Designing a minibinder for L-isoleucine-4-hydroxylase

An arginine on a loop of L-isoleucine-4-hydroxylase, from Pseudomonadota, marks one end of the site, which runs along an exposed strand edge beside a helix. Our binder has 64 residues. All structures and binding effects here are computed rather than measured, and they may be mistaken.

Target sequence: MTDIAILGDRLTKDHHYAIDIHQFRVKTQSGRESPTTSGIHQDGQDWIFMHFIHSHNTEPVISEVHATADEAPPLLHTALEYFLETLIINDKRLYHRASNVRQISPTNMAYRDLLLVTFRQLPEQQKS

Starting binder: MKIVKGPLNSAEALAEILKELKGYDVILIRLTKDGKLQEIFAYNVDTKSIFRYDSEKNVYYIEE

Folding the sequences together gives this model.
């Protein structure tokens, strides 16, 4: 199922969207590298699709979705662990955070791959 | 109020559930290692409704 099909009627027909596709890999060794920990935030998109691809030698990364940017119990607390597990967020209405990537075994490099697909509504264009 | 609906036994039932989720602002799809559907969670900011599907029980419900 494509990400556009899941959005369906959520996309406004009278508007154009910028669609960005990023393969995001975080590597860490000996616990030195982690995802950016900017707190509970929004990325400035309309919609964010996070697709889990693969991980090696990592502890589960906790994903949280929050109603506000304030520290409070999250609406969702989960770990994407298997191929194509998906988290979809309305980035204009909700906030999110991911835990640091941590190495399970210190003798091997660790990495985690996500496919990030984002939709951002473009400014309205005049006809003529 | 909690609403419990019957088992999700077919592709048609799954497709109808995805249509019901059109107004939801968060959707989580969990899969097994073999790629089979494990769980769906969704949240609607306007109604504050929570949708849950659990494959072990093969049922879903909406909490408001």
């Amino acid at each position: 199922m494509t990400d556009i099909a899941i959005l369906g009627d959520r996309l406004t027909k009278d508007h154009h969207y910028a669609i960005d596709i990023h393969q995001f890999r975080v590597k860490t060794q000996s616990g030195r590298e982690s995802p950016t920990t900017s707190g509970i935030h929004q990325d400035g998109q309309d919609w964010i699709f996070m697709h889990f691809i693969h991980s090696h030698n990592t502890e589960p990364v906790i994903s949280e979705v929050h109603a506000t940017a304030d520290e409070a119990p999250p609406l969702l607390h989960t770990a994407l662990e298997y191929f194509l597990e998906t988290l979809i967020i309305n980035d204009k209405r909700l906030y999110h955070r991911a835990s640091n990537v941590r190495q399970i075994s210190p003798t091997n490099m660790a990495y985690r791959d996500l496919l990030l697909v984002t939709f951002r509504q473009l400014p309205e264009q005049q006809k003529s | 109020m909690k609403i419990v609906k019957g088992p999700l036994n077919s592709a048609e039932a799954l497709a109808e559930i995805l249509k019901e989720l059109k107004g939801y602002d968060v959707i989580l799809i969990r899969l097994t290692k073999d790629g089979k559907l494990q769980e769906i969670f969704a949240y609607n900011v306007d109604t504050k409704s929570i949708f849950r599907y659990d494959s072990e029980k093969n049922v879903y419900y909406i909490e408001e």

Initially, the binder's second strand pairs with the target's Thr86, Ile88 and Asn90, while its Asp25 and Asp46 form salt bridges with that arginine, Arg93. Each step mutates the parent, the best binder so far, and mutations carry forward only if they improve on it.

1. What does Glu16Gln + Leu31Pro do, in the first helix and second strand? Prediction: affinity is lower in the model. Position 16 makes no lasting contact either way. Proline still touches the target's Leu84 and Glu85 and adds Ile4, but it lacks an amide hydrogen, and the backbone hydrogen bond to Glu85 disappears, a plausible cause.

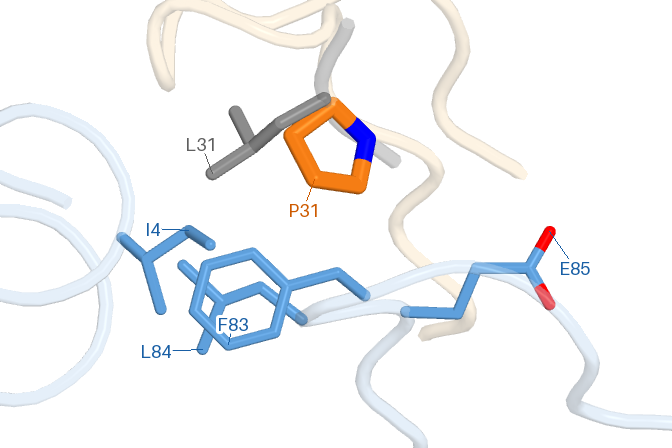
Leu31Pro near the target's Ile4, Leu84 and Glu85, with the old binder laid onto the new pose, the old side chain gray, the new one orange and target residues blue. Throughout, dashed lines are the polar contacts of just the one model drawn; the discussion ignores those that don't recur across predictions.

2. How does Leu21Ala + Asp46Ser fare, in the helix and a loop? Prediction: computed binding is about unchanged. Alanine meets the target's Leu11, where leucine had no stable contact. Serine replaces the salt bridge to the target's Arg93 with a hydrogen bond, suggesting that a neutral polar group can serve here.

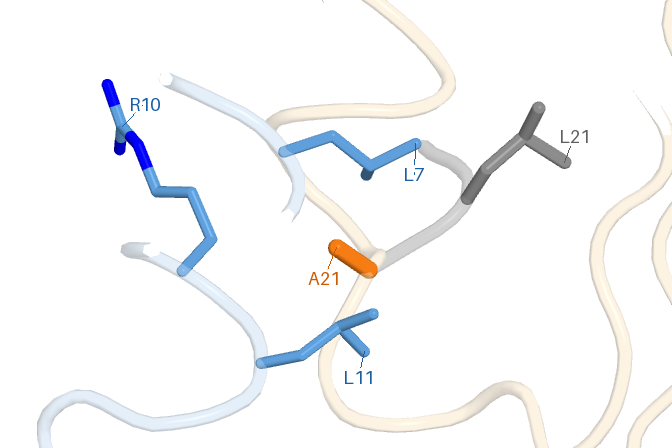
Leu21Ala with the target's Leu7, Arg10 and Leu11.

3. What follows from Leu28Tyr + Leu31Ile, both on the second strand? Prediction: this is a much poorer predicted binder. Tyrosine keeps leucine's contacts with the target's Leu76 and Thr78, reaches Leu80 and hydrogen-bonds to Glu85. However, the binder's Arg30 loses its bond to Thr78, and Ile31 loses the backbone bond to Glu85. The added contacts may come at the expense of the strand's fit.

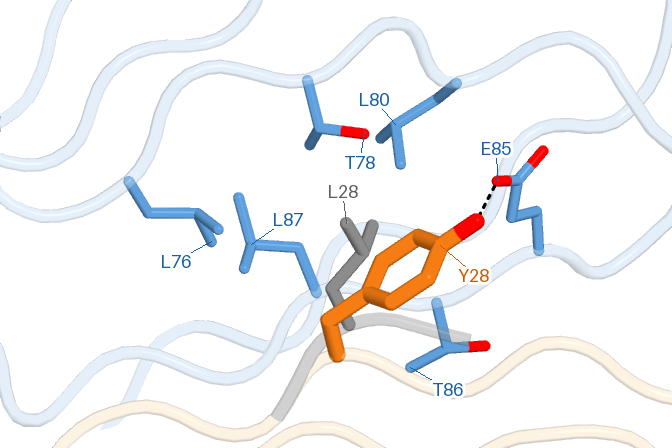
Leu28Tyr with the target's Leu76, Thr78, Leu80 and Glu85.

4. What about Val26Met + Thr32Trp, on that strand and the following loop? Prediction: the pair matches the parent in silico. Methionine stays against the target's Val65 and trades Leu94 for Leu76 and Leu87, one greasy contact surface for another. Tryptophan, like threonine, only grazes the target's Tyr82.

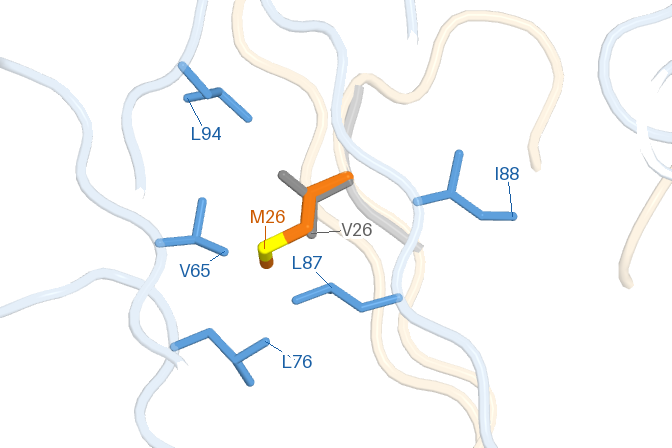
Val26Met with the target's Val65, Leu76, Leu87 and Leu94.

5. How does Asp25Tyr + Val45Gln act, on the second strand and a loop? Prediction: it is predicted to weaken binding greatly. Tyrosine keeps the backbone pairing with the target's Asn90 and hydrogen-bonds to Arg93, but gives up aspartate's salt bridge and additional bond to Asn90. Glutamine merely brushes the target's Arg93 and Leu94, where valine nestled. Either loss could matter.

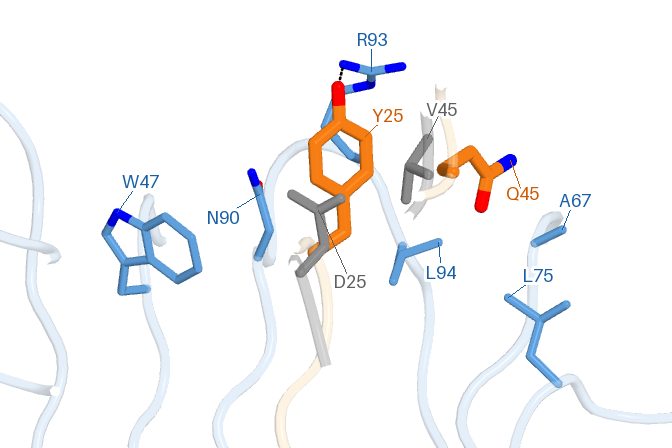
Asp25Tyr + Val45Gln with the target's Asn90, Arg93 and Leu94.

6. What comes of Leu18Ala + Tyr60Ile, in the helix and fifth strand? Prediction: this is a better predicted binder, and it becomes the parent. Neither old residue had a lasting contact; alanine now skims the target's Ile6, Leu7 and Arg10, while Ile60 has no partner. The binder's Leu21 and Lys22 gain contact with the target's Leu11, so a smaller side chain may let the helices settle together, though position 60 could also contribute.

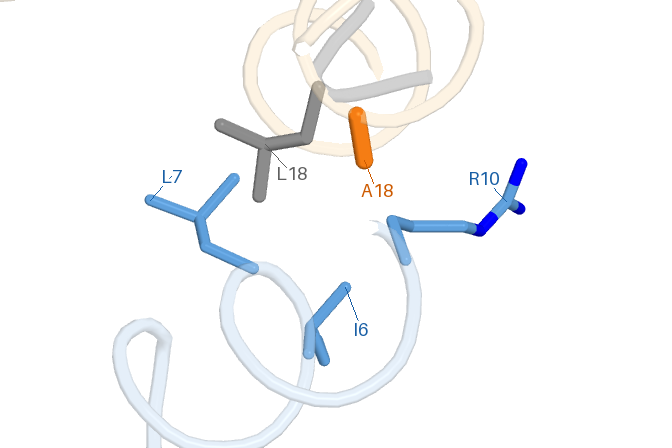
Leu18Ala near the target's Ile6, Leu7 and Arg10, with the old binder laid onto the new pose.

7. What happens with Lys22Asn + Arg30Phe, in the loop after the helix and on the second strand? Prediction: modelled affinity holds roughly level. Asparagine abandons lysine's contacts with the target's Leu11 and Asp14. Phenylalanine rests against the target's Glu85 instead of hydrogen-bonding to Thr78 and the Ala79 backbone. New contacts from the binder's Leu14 to the target's Ile6 and Leu7 may compensate.

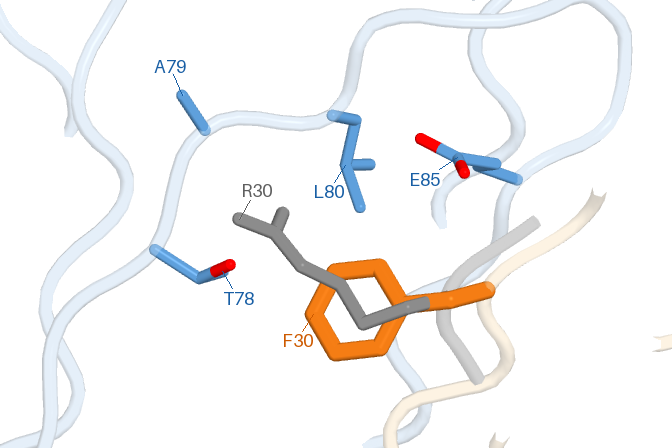
Arg30Phe with the target's Thr78, Ala79 and Glu85.

8. And Leu14Ala + Arg30Gln, in the helix and second strand? Prediction: the predicted effect is negative. Alanine loses leucine's contact with the target's Asp3, and glutamine drops the bonds to Thr78 and Ala79. Those bonds also vanished in step 7 without a net cost, so the difference may lie in the shortened residue 14 or in glutamine's faint contact with the target's Glu85.

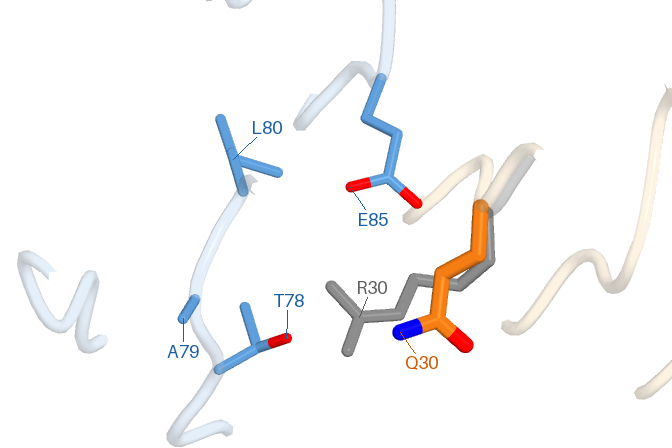
Arg30Gln with the target's Thr78, Ala79 and Glu85.

9. What does Ala11Glu + Ala13Arg do, both in the helix? Prediction: it outperforms the parent in silico and takes its place. Neither alanine held a contact, nor does the glutamate, but arginine forms a salt bridge with the target's Asp3. The binder's Leu14 also gains the target's Ile6 and Leu7, and its Ala15 meets Arg10. Charge pairing and helix fit may both help.

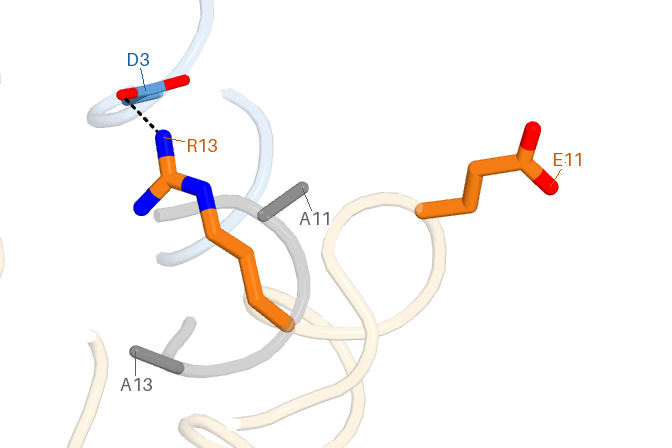
Ala13Arg + Ala11Glu with the target's Asp3, the old binder laid onto the new pose.

10. How does Ile27Leu + Leu28His fare, mid-way along the second strand? Prediction: predicted affinity is lower. Leucine preserves isoleucine's backbone pairing and contact with the target's Ile88. Histidine hydrogen-bonds to the target's Glu85 but leaves Leu87, and the binder's helix loses contacts with Leu7 and Arg10. A polar ring may be a poor exchange for leucine's nonpolar fit.

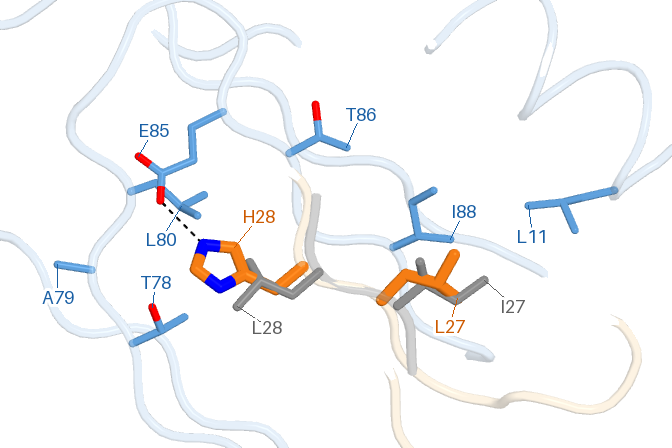
Leu28His + Ile27Leu with the target's Thr78, Glu85 and Ile88.

11. What follows from Ala15Asp + Asp46Glu, in the helix and a loop? Prediction: little changes in computed binding. Aspartate turns a simple contact with the target's Arg10 into a salt bridge, and glutamate retains the bridge to Arg93. Exposed charge pairs often gain little, because water already solvates them well.

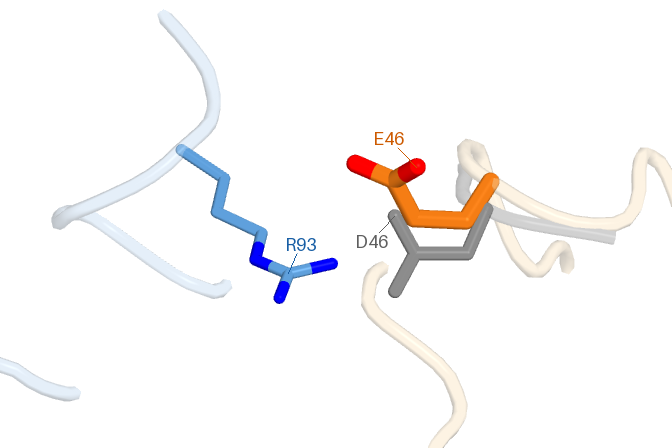
Asp46Glu with the target's Arg93.

12. What about Thr32Ile + Asp46Glu, both in loops? Prediction: the variant underperforms in silico. Glutamate again keeps the bridge to the target's Arg93, while isoleucine loses threonine's light touch on Tyr82. Step 11 tolerated the glutamate, which casts suspicion on isoleucine, but the contacts explain little.

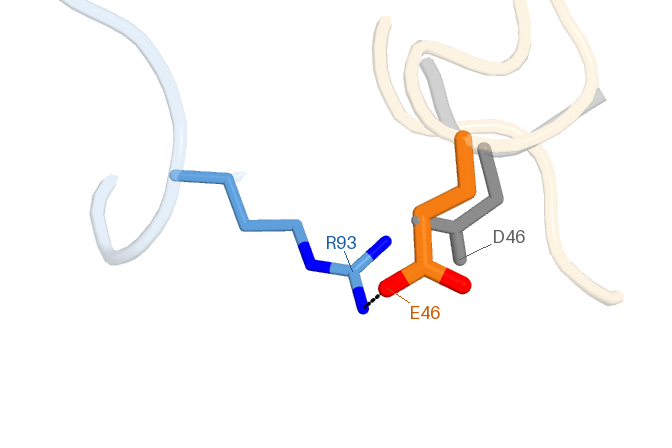
Asp46Glu beside the target's Arg93.

13. How does Ile27Gln + Leu28His act on the second strand? Prediction: it is expected to weaken binding. Glutamine maintains the pairing and contact with the target's Ile88, while histidine again swaps Leu87 for Glu85. Histidine is the common factor with step 10, although both variants also remove isoleucine, whose branched shape favors strands.

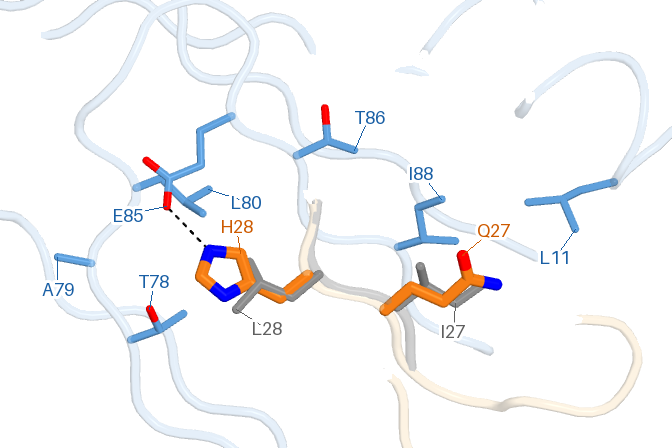
Leu28His + Ile27Gln with the target's Thr78, Glu85 and Ile88.

14. What comes of Ile17Phe + Lys22Leu, in the helix and the loop after it? Prediction: the result is a poorer predicted binder. Phenylalanine loses isoleucine's contact with the target's Leu7. Leucine exchanges the salt bridge to the target's Asp14 for contacts with Leu7, Arg10 and Leu11. The binder's Lys19 now lies near the target's Arg10, where like charges may repel.

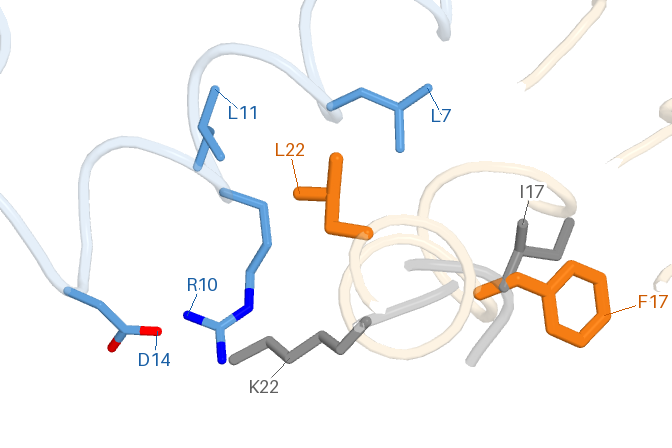
Lys22Leu + Ile17Phe with the target's Leu7, Arg10, Leu11 and Asp14.

15. What happens with Arg13His + Leu31Met, in the helix and second strand? Prediction: modelled affinity stays about the same. Histidine loses the bridge to the target's Asp3, so that bridge alone probably does not explain step 9. Methionine lets go of the target's Leu84 but keeps Ile4 and, unlike proline and isoleucine, the backbone bond to Glu85.

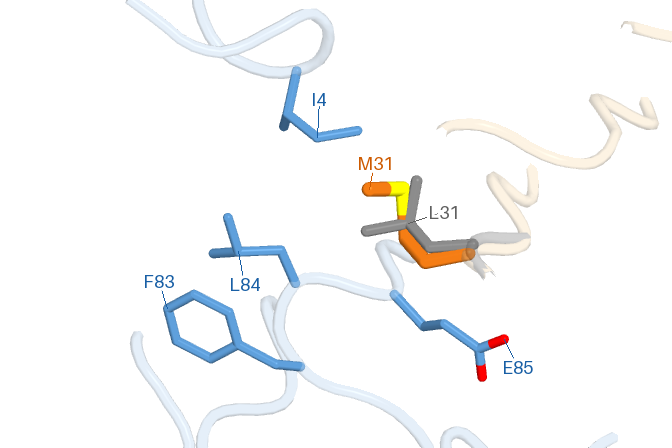
Leu31Met with the target's Ile4, Leu84 and Glu85.

16. And Asp25Leu + Leu28Phe, both on the second strand? Prediction: the predicted effect on binding is negative. Leu25 keeps the backbone pairing with the target's Asn90 but cannot form a salt bridge to Arg93. Phenylalanine shifts from the target's Leu87 toward Leu80 and Glu85, and the binder's Arg30 loses its bonds to Thr78 and Ala79. The ring may crowd this neighbor.

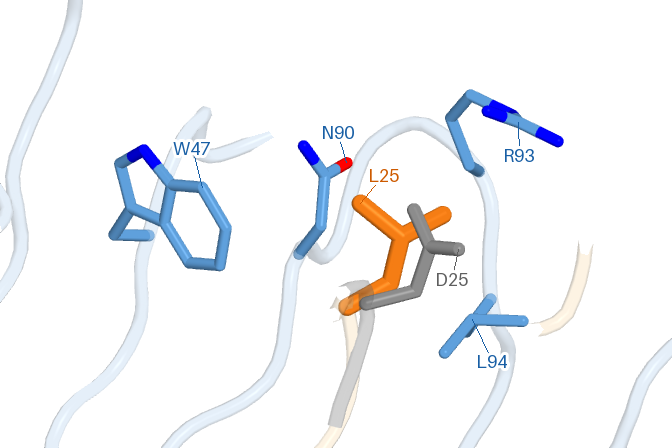
Asp25Leu with the target's Asn90, Arg93 and Leu94.

17. What does Leu14Tyr + Asp25Met do, in the helix and second strand? Prediction: predicted affinity is far lower. Tyrosine retains the target's Asp3 but loses Ile6 and Leu7. Methionine lies against the target's Asn90, Arg93 and Leu94, without aspartate's salt bridge or even its backbone pairing. Both the helix and the strand seem to lose their grip.

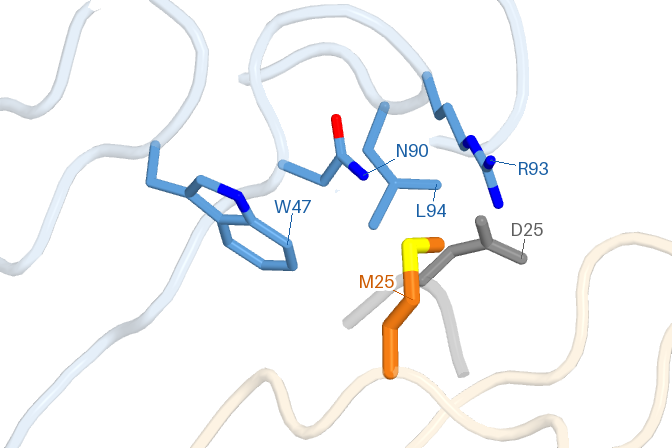
Asp25Met with the target's Asn90, Arg93 and Leu94.

18. How does Ala18Leu + Val45Ile fare, in the helix and a loop? Prediction: it underperforms the parent in silico. Isoleucine touches the target's Arg93 and Leu94 as valine did. Leucine adds the target's Ile6 and Leu7 to alanine's contact with Arg10, but the binder's Arg13, Leu14 and Ala15 each lose a partner. As step 6 suggested, bulk here may prop the helices apart.

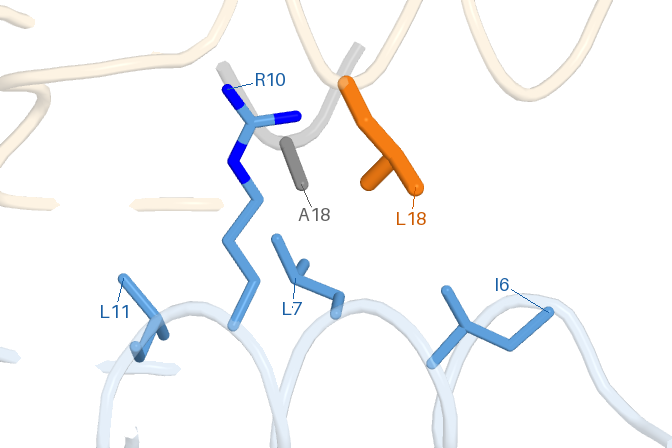
Ala18Leu with the target's Ile6, Leu7 and Arg10.

The best design comes from step 9 and carries Ala11Glu + Ala13Arg + Leu18Ala + Tyr60Ile. It is a far better predicted binder than the start, with a confidently modelled interface.

Final binder: MKIVKGPLNSEERLAEIAKELKGYDVILIRLTKDGKLQEIFAYNVDTKSIFRYDSEKNVIYIEE

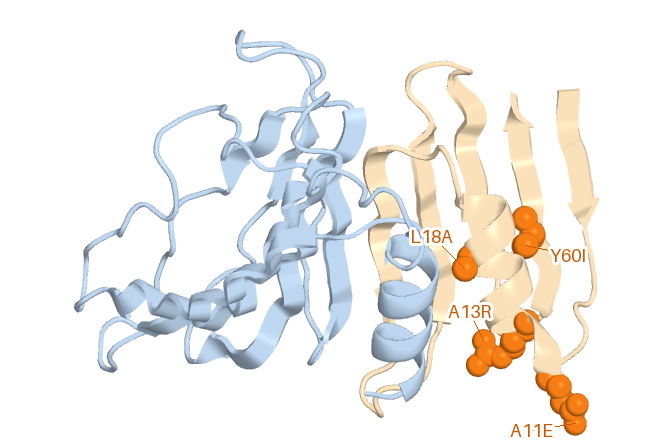
The whole final complex, with the target pale blue, the binder pale orange and side chains that differ from the start as orange spheres.

Because mutations came in pairs, preferences at single positions are inferences. The predictions favor a binder strand that pairs through positions 25, 27 and 29 with the target's Asn90, Ile88 and Thr86, and keeps a backbone bond from position 31 to Glu85. They favor aspartate at binder position 25 and valine at 45 beside the target's Arg93, isoleucine at 27, leucine at 28, and leucine or methionine at 31. Against the target's helix, they favor leucine at binder position 14, isoleucine at 17 and a small residue at 18. Binder positions 13, 22, 30 and 46 appear more forgiving.

The changes to avoid, on these predictions, are loss of the charge at binder position 25, rings at 28, proline or isoleucine at 31, and extra bulk at 14, 17 or 18. Added contacts seem to offer little when they disturb the strand pairing or the fit between the helices.